# Changes to a minibinder against an eL8-family protein

The target was the ribosomal protein eL8/eL30/eS12/Gadd45 domain-containing protein from Eubacteriales.

Target sequence: MRPDKVLSMIGIAARAGSIASGEFSTEKAVKGGKACLVILAKDASQNTRKHFSDMCGYRHIPLYEYADKKQLGNCIGKECRASMAVTDQNLAGAIVKKLTETEQLNNGGNR

Starting binder: PSLAAGIERLSPRERIRLLRRAARVLIRADARGRPRRAIREFMAVAGGAKPHLRSLRREVEEIARELRRHGLHDIADLLDLFLEPD

All structures and binding outcomes here are predictions from a modeled interface, not measurements.

## D74Q

The first mutant, D74Q in binder helix 4, ranked lower than the start. The aspartate had rested against target I12 and formed a salt bridge with target R15. Neutral glutamine kept only the I12 contact, so leaving R15 with nothing in return probably explained the drop. The starting binder remained the working design.

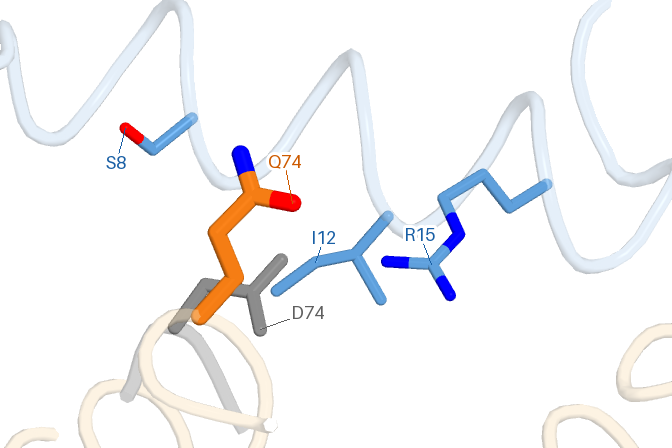
D74Q, with the old side chain in gray, the new one in orange and target S8, I12 and R15 in blue. Dashes in these pictures mark polar contacts in a single prediction; the text counts only contacts that most of the models share.

## G47R

With G47R in helix 2, predicted binding was stronger. Glycine had only grazed target N90, whereas arginine hydrogen-bonded to that residue, including its backbone, and lay against target G93. The binder also shifted, bringing its M43 onto target I12 and its R40 onto target D88. Having a side chain that reached this target helix likely helped. This mutant became the working design.

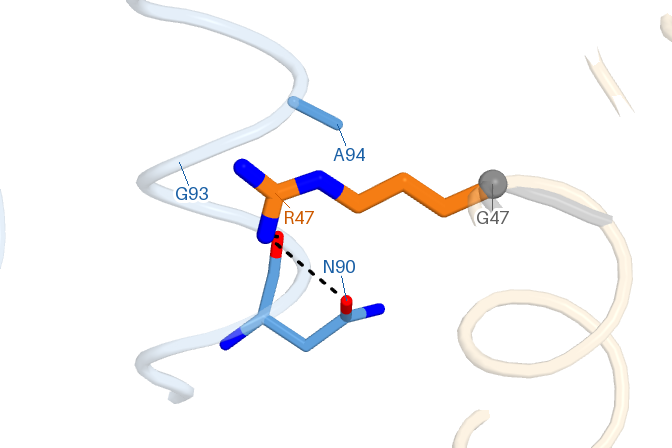
G47R beside target N90, G93 and A94, with the old binder overlaid on the new pose.

## R40Y and L81V

Combining R40Y in helix 2 with L81V in helix 4 gave a far poorer predicted binder. Tyrosine touched target A16 but lacked arginine's hydrogen bond to its backbone. Leucine had contacted target P3 and K5, while the shorter valine met target A94. The binder moved, and its D30 lost a salt bridge to target R15. Either change could have been responsible, and neither was kept.

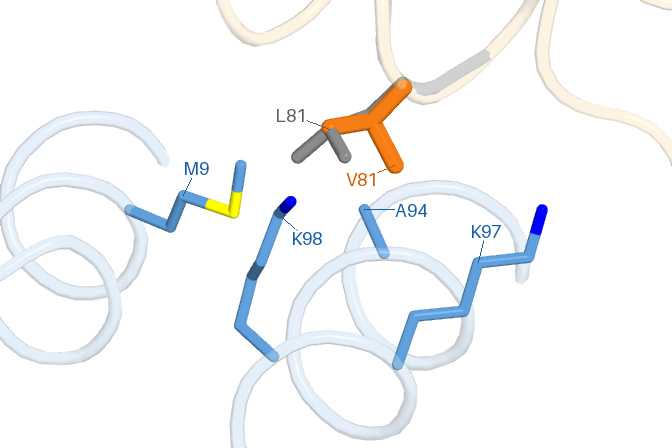
L81V with target M9, A94, K97 and K98, the old binder superimposed on the new pose.

## K50E

K50E in helix 2 left computed binding about the same. Lysine had no consistent partner, and glutamate formed salt bridges with target K97 and K98. Binder D86 lost its own bridge to K98, however, which may have offset the gain. The working design kept K50.

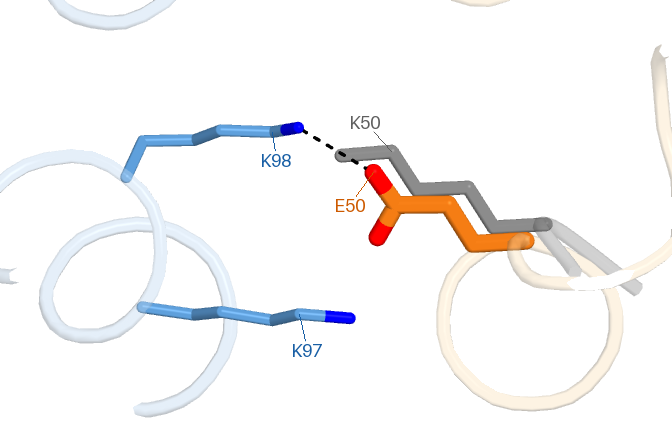
K50E with target K97 and K98.

## I75Y

Predicted affinity decreased sharply with I75Y in helix 4. Isoleucine had sat against target I12, a pairing of two aliphatic side chains. The mutant could not be placed reliably on the target, perhaps because a large ring with a polar tip fitted this spot badly. The change was dropped.

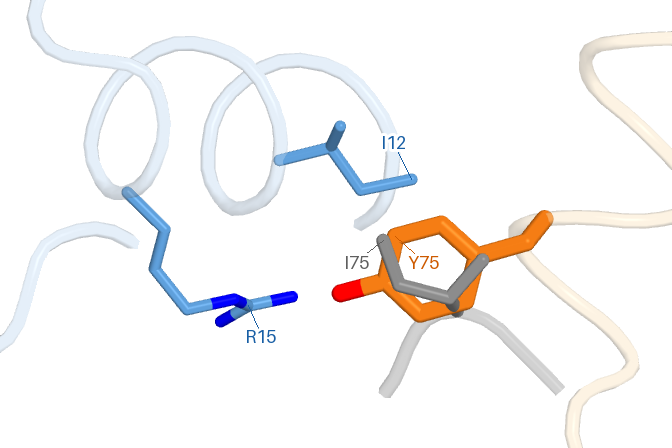
I75Y with target I12 and R15.

## R47Y and F82L

The mutant pairing R47Y in helix 2 with F82L in helix 4 ranked about level with the working design. Tyrosine leaned on target N90 without arginine's hydrogen bonds, and leucine gave up phenylalanine's contact with target M9. In the shifted pose, binder L81 reached M9 and binder M43 reached N90, possibly compensating. Neither change was carried forward.

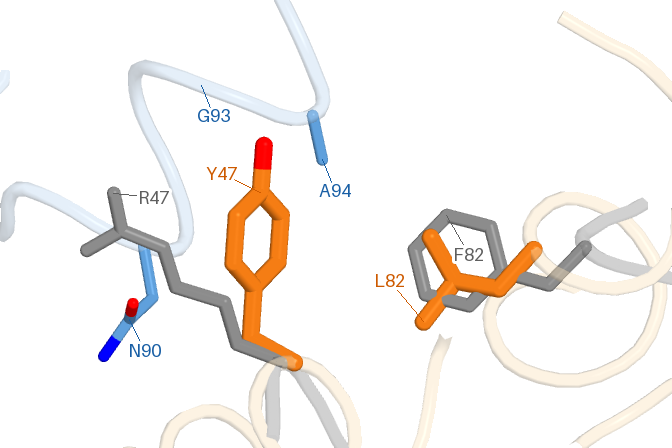
R47Y and F82L, with target N90, G93 and A94 and the old binder overlaid on the new pose.

## I75H

Computed binding went down steeply with I75H. Histidine still touched target I12, but the binder shifted, separating its M43 from I12 and its R40 from target D88. Together with the tyrosine result, this suggested that the site preferred an aliphatic side chain to a polar ring. I75 stayed.

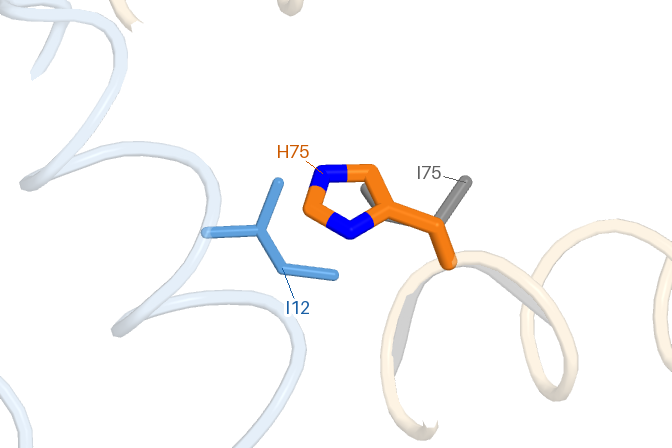
I75H beside target I12, with the old binder superimposed on the new pose.

## A44N and D74I

A44N in helix 2 together with D74I in helix 4 ranked far lower. Alanine had lightly brushed target N90, and aspartate had paired with target R15. No dependable pose emerged, so contacts could not distinguish crowding at position 44 from a poor fit at 74. Both changes were discarded.

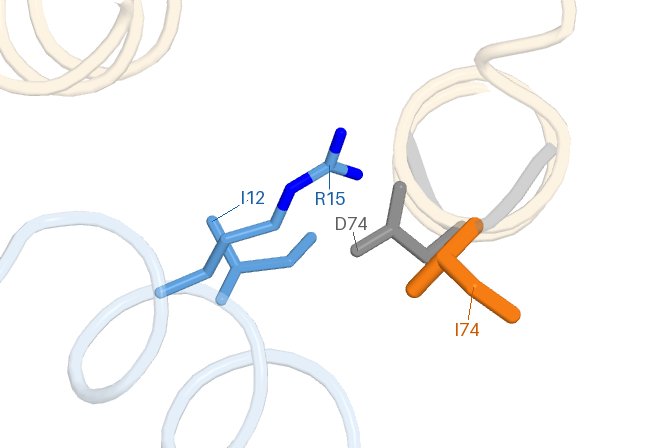
D74I with target I12 and R15, the mutant overlaid on the earlier design's pose.

## L78V and E84K

Predicted binding was much weaker with L78V in helix 4 and E84K in the following loop. Leucine had spanned target M9 and I12, but valine reached only I12. Position 84 made little contact either way, although lysine brought a positive charge near target K5. Binder L81 also lost its backbone hydrogen bond to K5. Reduced packing and charge repulsion were both plausible causes, and the pair was dropped.

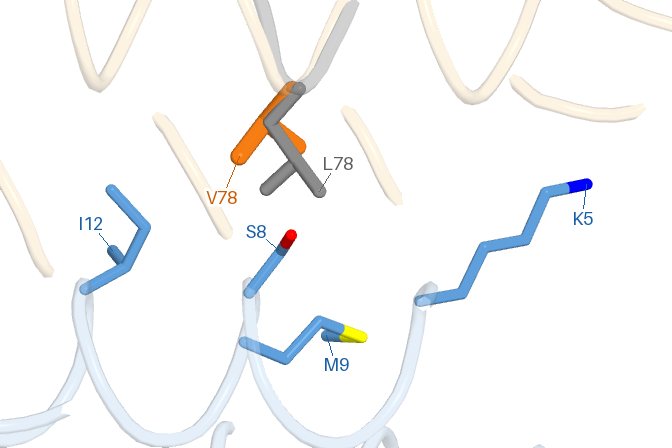
L78V with target K5, S8, M9 and I12.

## L78F

L78F alone made a far poorer predicted binder. Like leucine, phenylalanine contacted target M9 and I12, so the local contacts did not explain the result. Farther along, binder D86 lost its salt bridges to target K5 and K98, hinting that the ring's different shape disturbed the seating of the tail. L78 was retained.

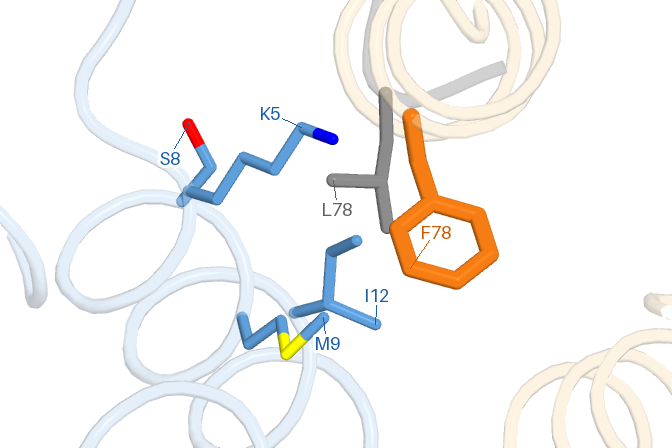
L78F with target K5, S8, M9 and I12.

## R36T and D74E

With R36T in helix 2 and D74E in helix 4, predicted affinity decreased greatly. Arginine had lain along target A16 and G17, while aspartate had engaged target R15. The mutant's placement was too uncertain to read contacts from. Preserving the negative charge at 74 was evidently not enough in this pair, but neither change could be singled out. Both were set aside.

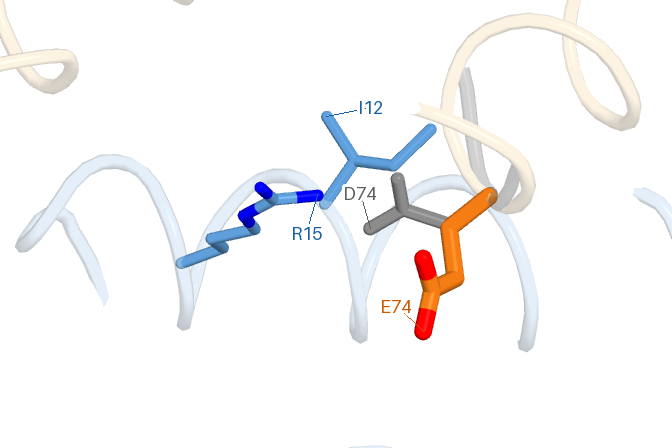
D74E with target I12 and R15, the mutant superimposed on the earlier design's pose.

## A46F and E84D

With A46F in helix 2 and E84D in the tail loop, computed binding went up. Alanine had no regular contact, and phenylalanine only skimmed target M9. Residue 84, previously just within reach of target R2 and K5, now made a backbone hydrogen bond to K5, as binder L81 lost its own. Binder F82 also settled against K5. The separate contributions were unclear, and both changes entered the working design.

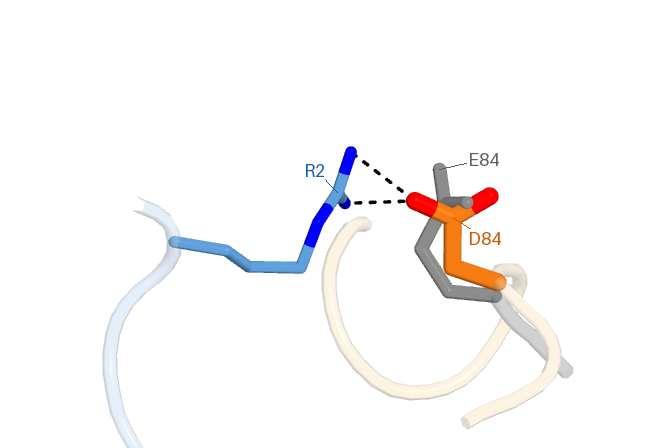
E84D with target R2.

## K50E and D84E

The next mutant combined K50E with the reversion D84E and ranked higher. Lysine 50 had hardly reached target A94 and K97, whereas glutamate formed a salt bridge with K97. This time binder D86 kept its bridge to target K98. Residue 84 retained its backbone hydrogen bond to target K5, and binder M43 gained contact with target M9. Adding a charge pair without sacrificing another may have helped, though K50E was not isolated in this background. Both changes were kept.

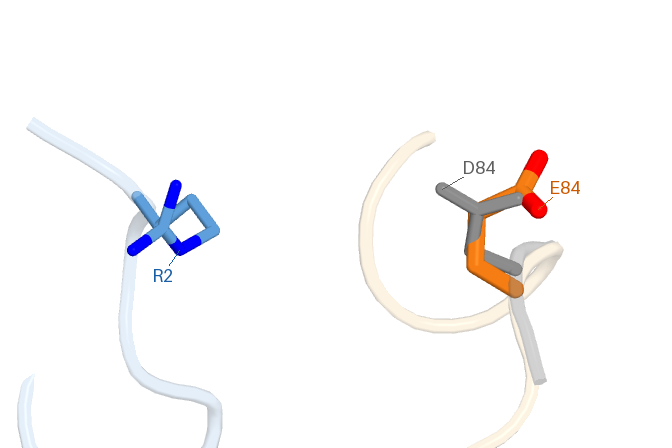
D84E with target R2.

## D74P

Predicted affinity was essentially unchanged by D74P. Aspartate's contact with target I12 and salt bridge to target R15 gave way to proline packing against R15. The charge was therefore dispensable here, perhaps because proline, unlike the earlier glutamine, still engaged R15. The working design kept D74.

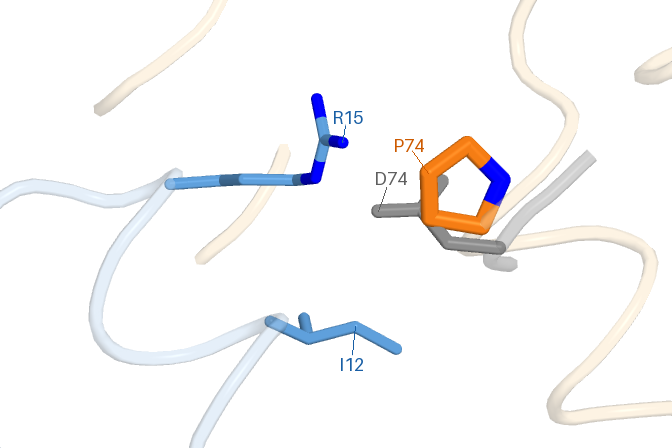
D74P with target I12 and R15.

## R47D

Reversing a charge in helix 2 with R47D made little difference to computed binding. Arginine had contacted target N90, G93 and A94. Aspartate kept A94 and bridged to target K97, while binder E50 switched to target K98 and binder D86 lost its bridge there. The acidic residues seemed to trade partners without net gain, and R47 stayed.

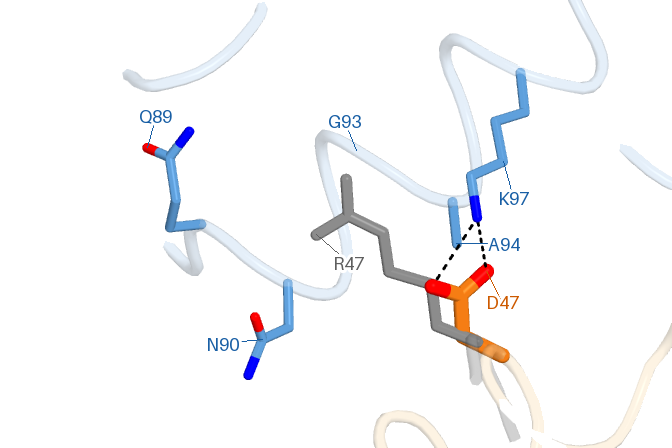
R47D with target Q89, N90, G93, A94 and K97.

## R36L and D86K

R36L in helix 2 plus D86K at the C-terminus made predicted binding much weaker. Leucine preserved arginine's contact with target A16 but not with G17. Aspartate 86 had formed salt bridges with target K5 and K98, which lysine scarcely reached. Placing a positive charge between these lysines was a plausible cause, although R36L may have contributed. Neither change was adopted.

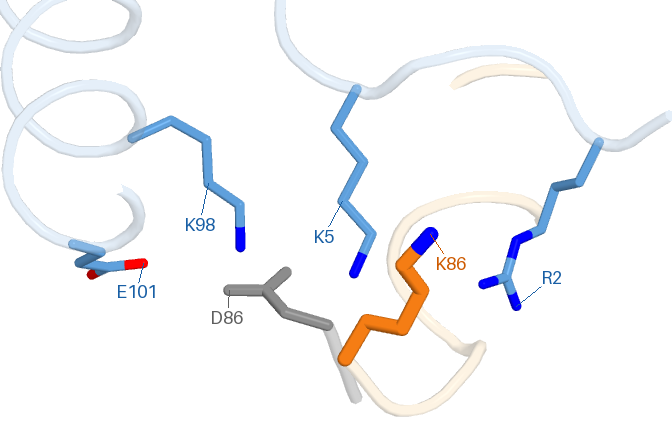
D86K with target R2, K5, K98 and E101.

## The final design

The best design carried A46F, G47R and K50E, with position 84 back to glutamate. It ranked far higher than the start, and its interface was predicted with confidence.

Final binder: PSLAAGIERLSPRERIRLLRRAARVLIRADARGRPRRAIREFMAVFRGAEPHLRSLRREVEEIARELRRHGLHDIADLLDLFLEPD

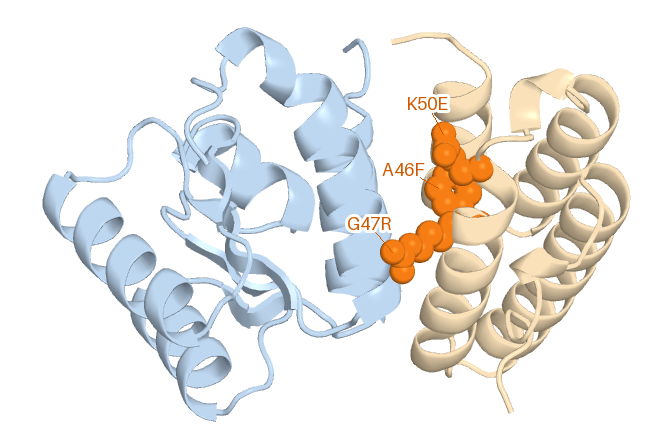
The final complex, with the target in pale blue, the binder in pale orange and side chains differing from the start as orange spheres.

## What this target wants from a binder

The predictions favored a hydrophobic center, with binder M43, I75, L78 and F82 covering target M9, I12 and L91. Shape appeared to matter: isoleucine at 75 ranked far above tyrosine or histidine, and leucine at 78 far above phenylalanine.

Around target R15 and A16, the favored arrangement used binder D30 for a salt bridge, R36 and I39 for packing, and R40 for a hydrogen bond to the target backbone. Binder position 74 accepted aspartate or proline, both of which contacted R15, while glutamine ranked lower. Position 47 seemed to need a side chain reaching the target helix around N90 to K97, with either charge tolerated.

Near target K5, K97 and K98, the predictions favored acidic residues at binder positions 50 and 86, supported by L81 packing and a backbone hydrogen bond at 84. New salt bridges brought no evident gain when they displaced existing ones. The paired mutants also suggested, less certainly, avoiding lysine in the binder's tail and shorter side chains at 78 and 81.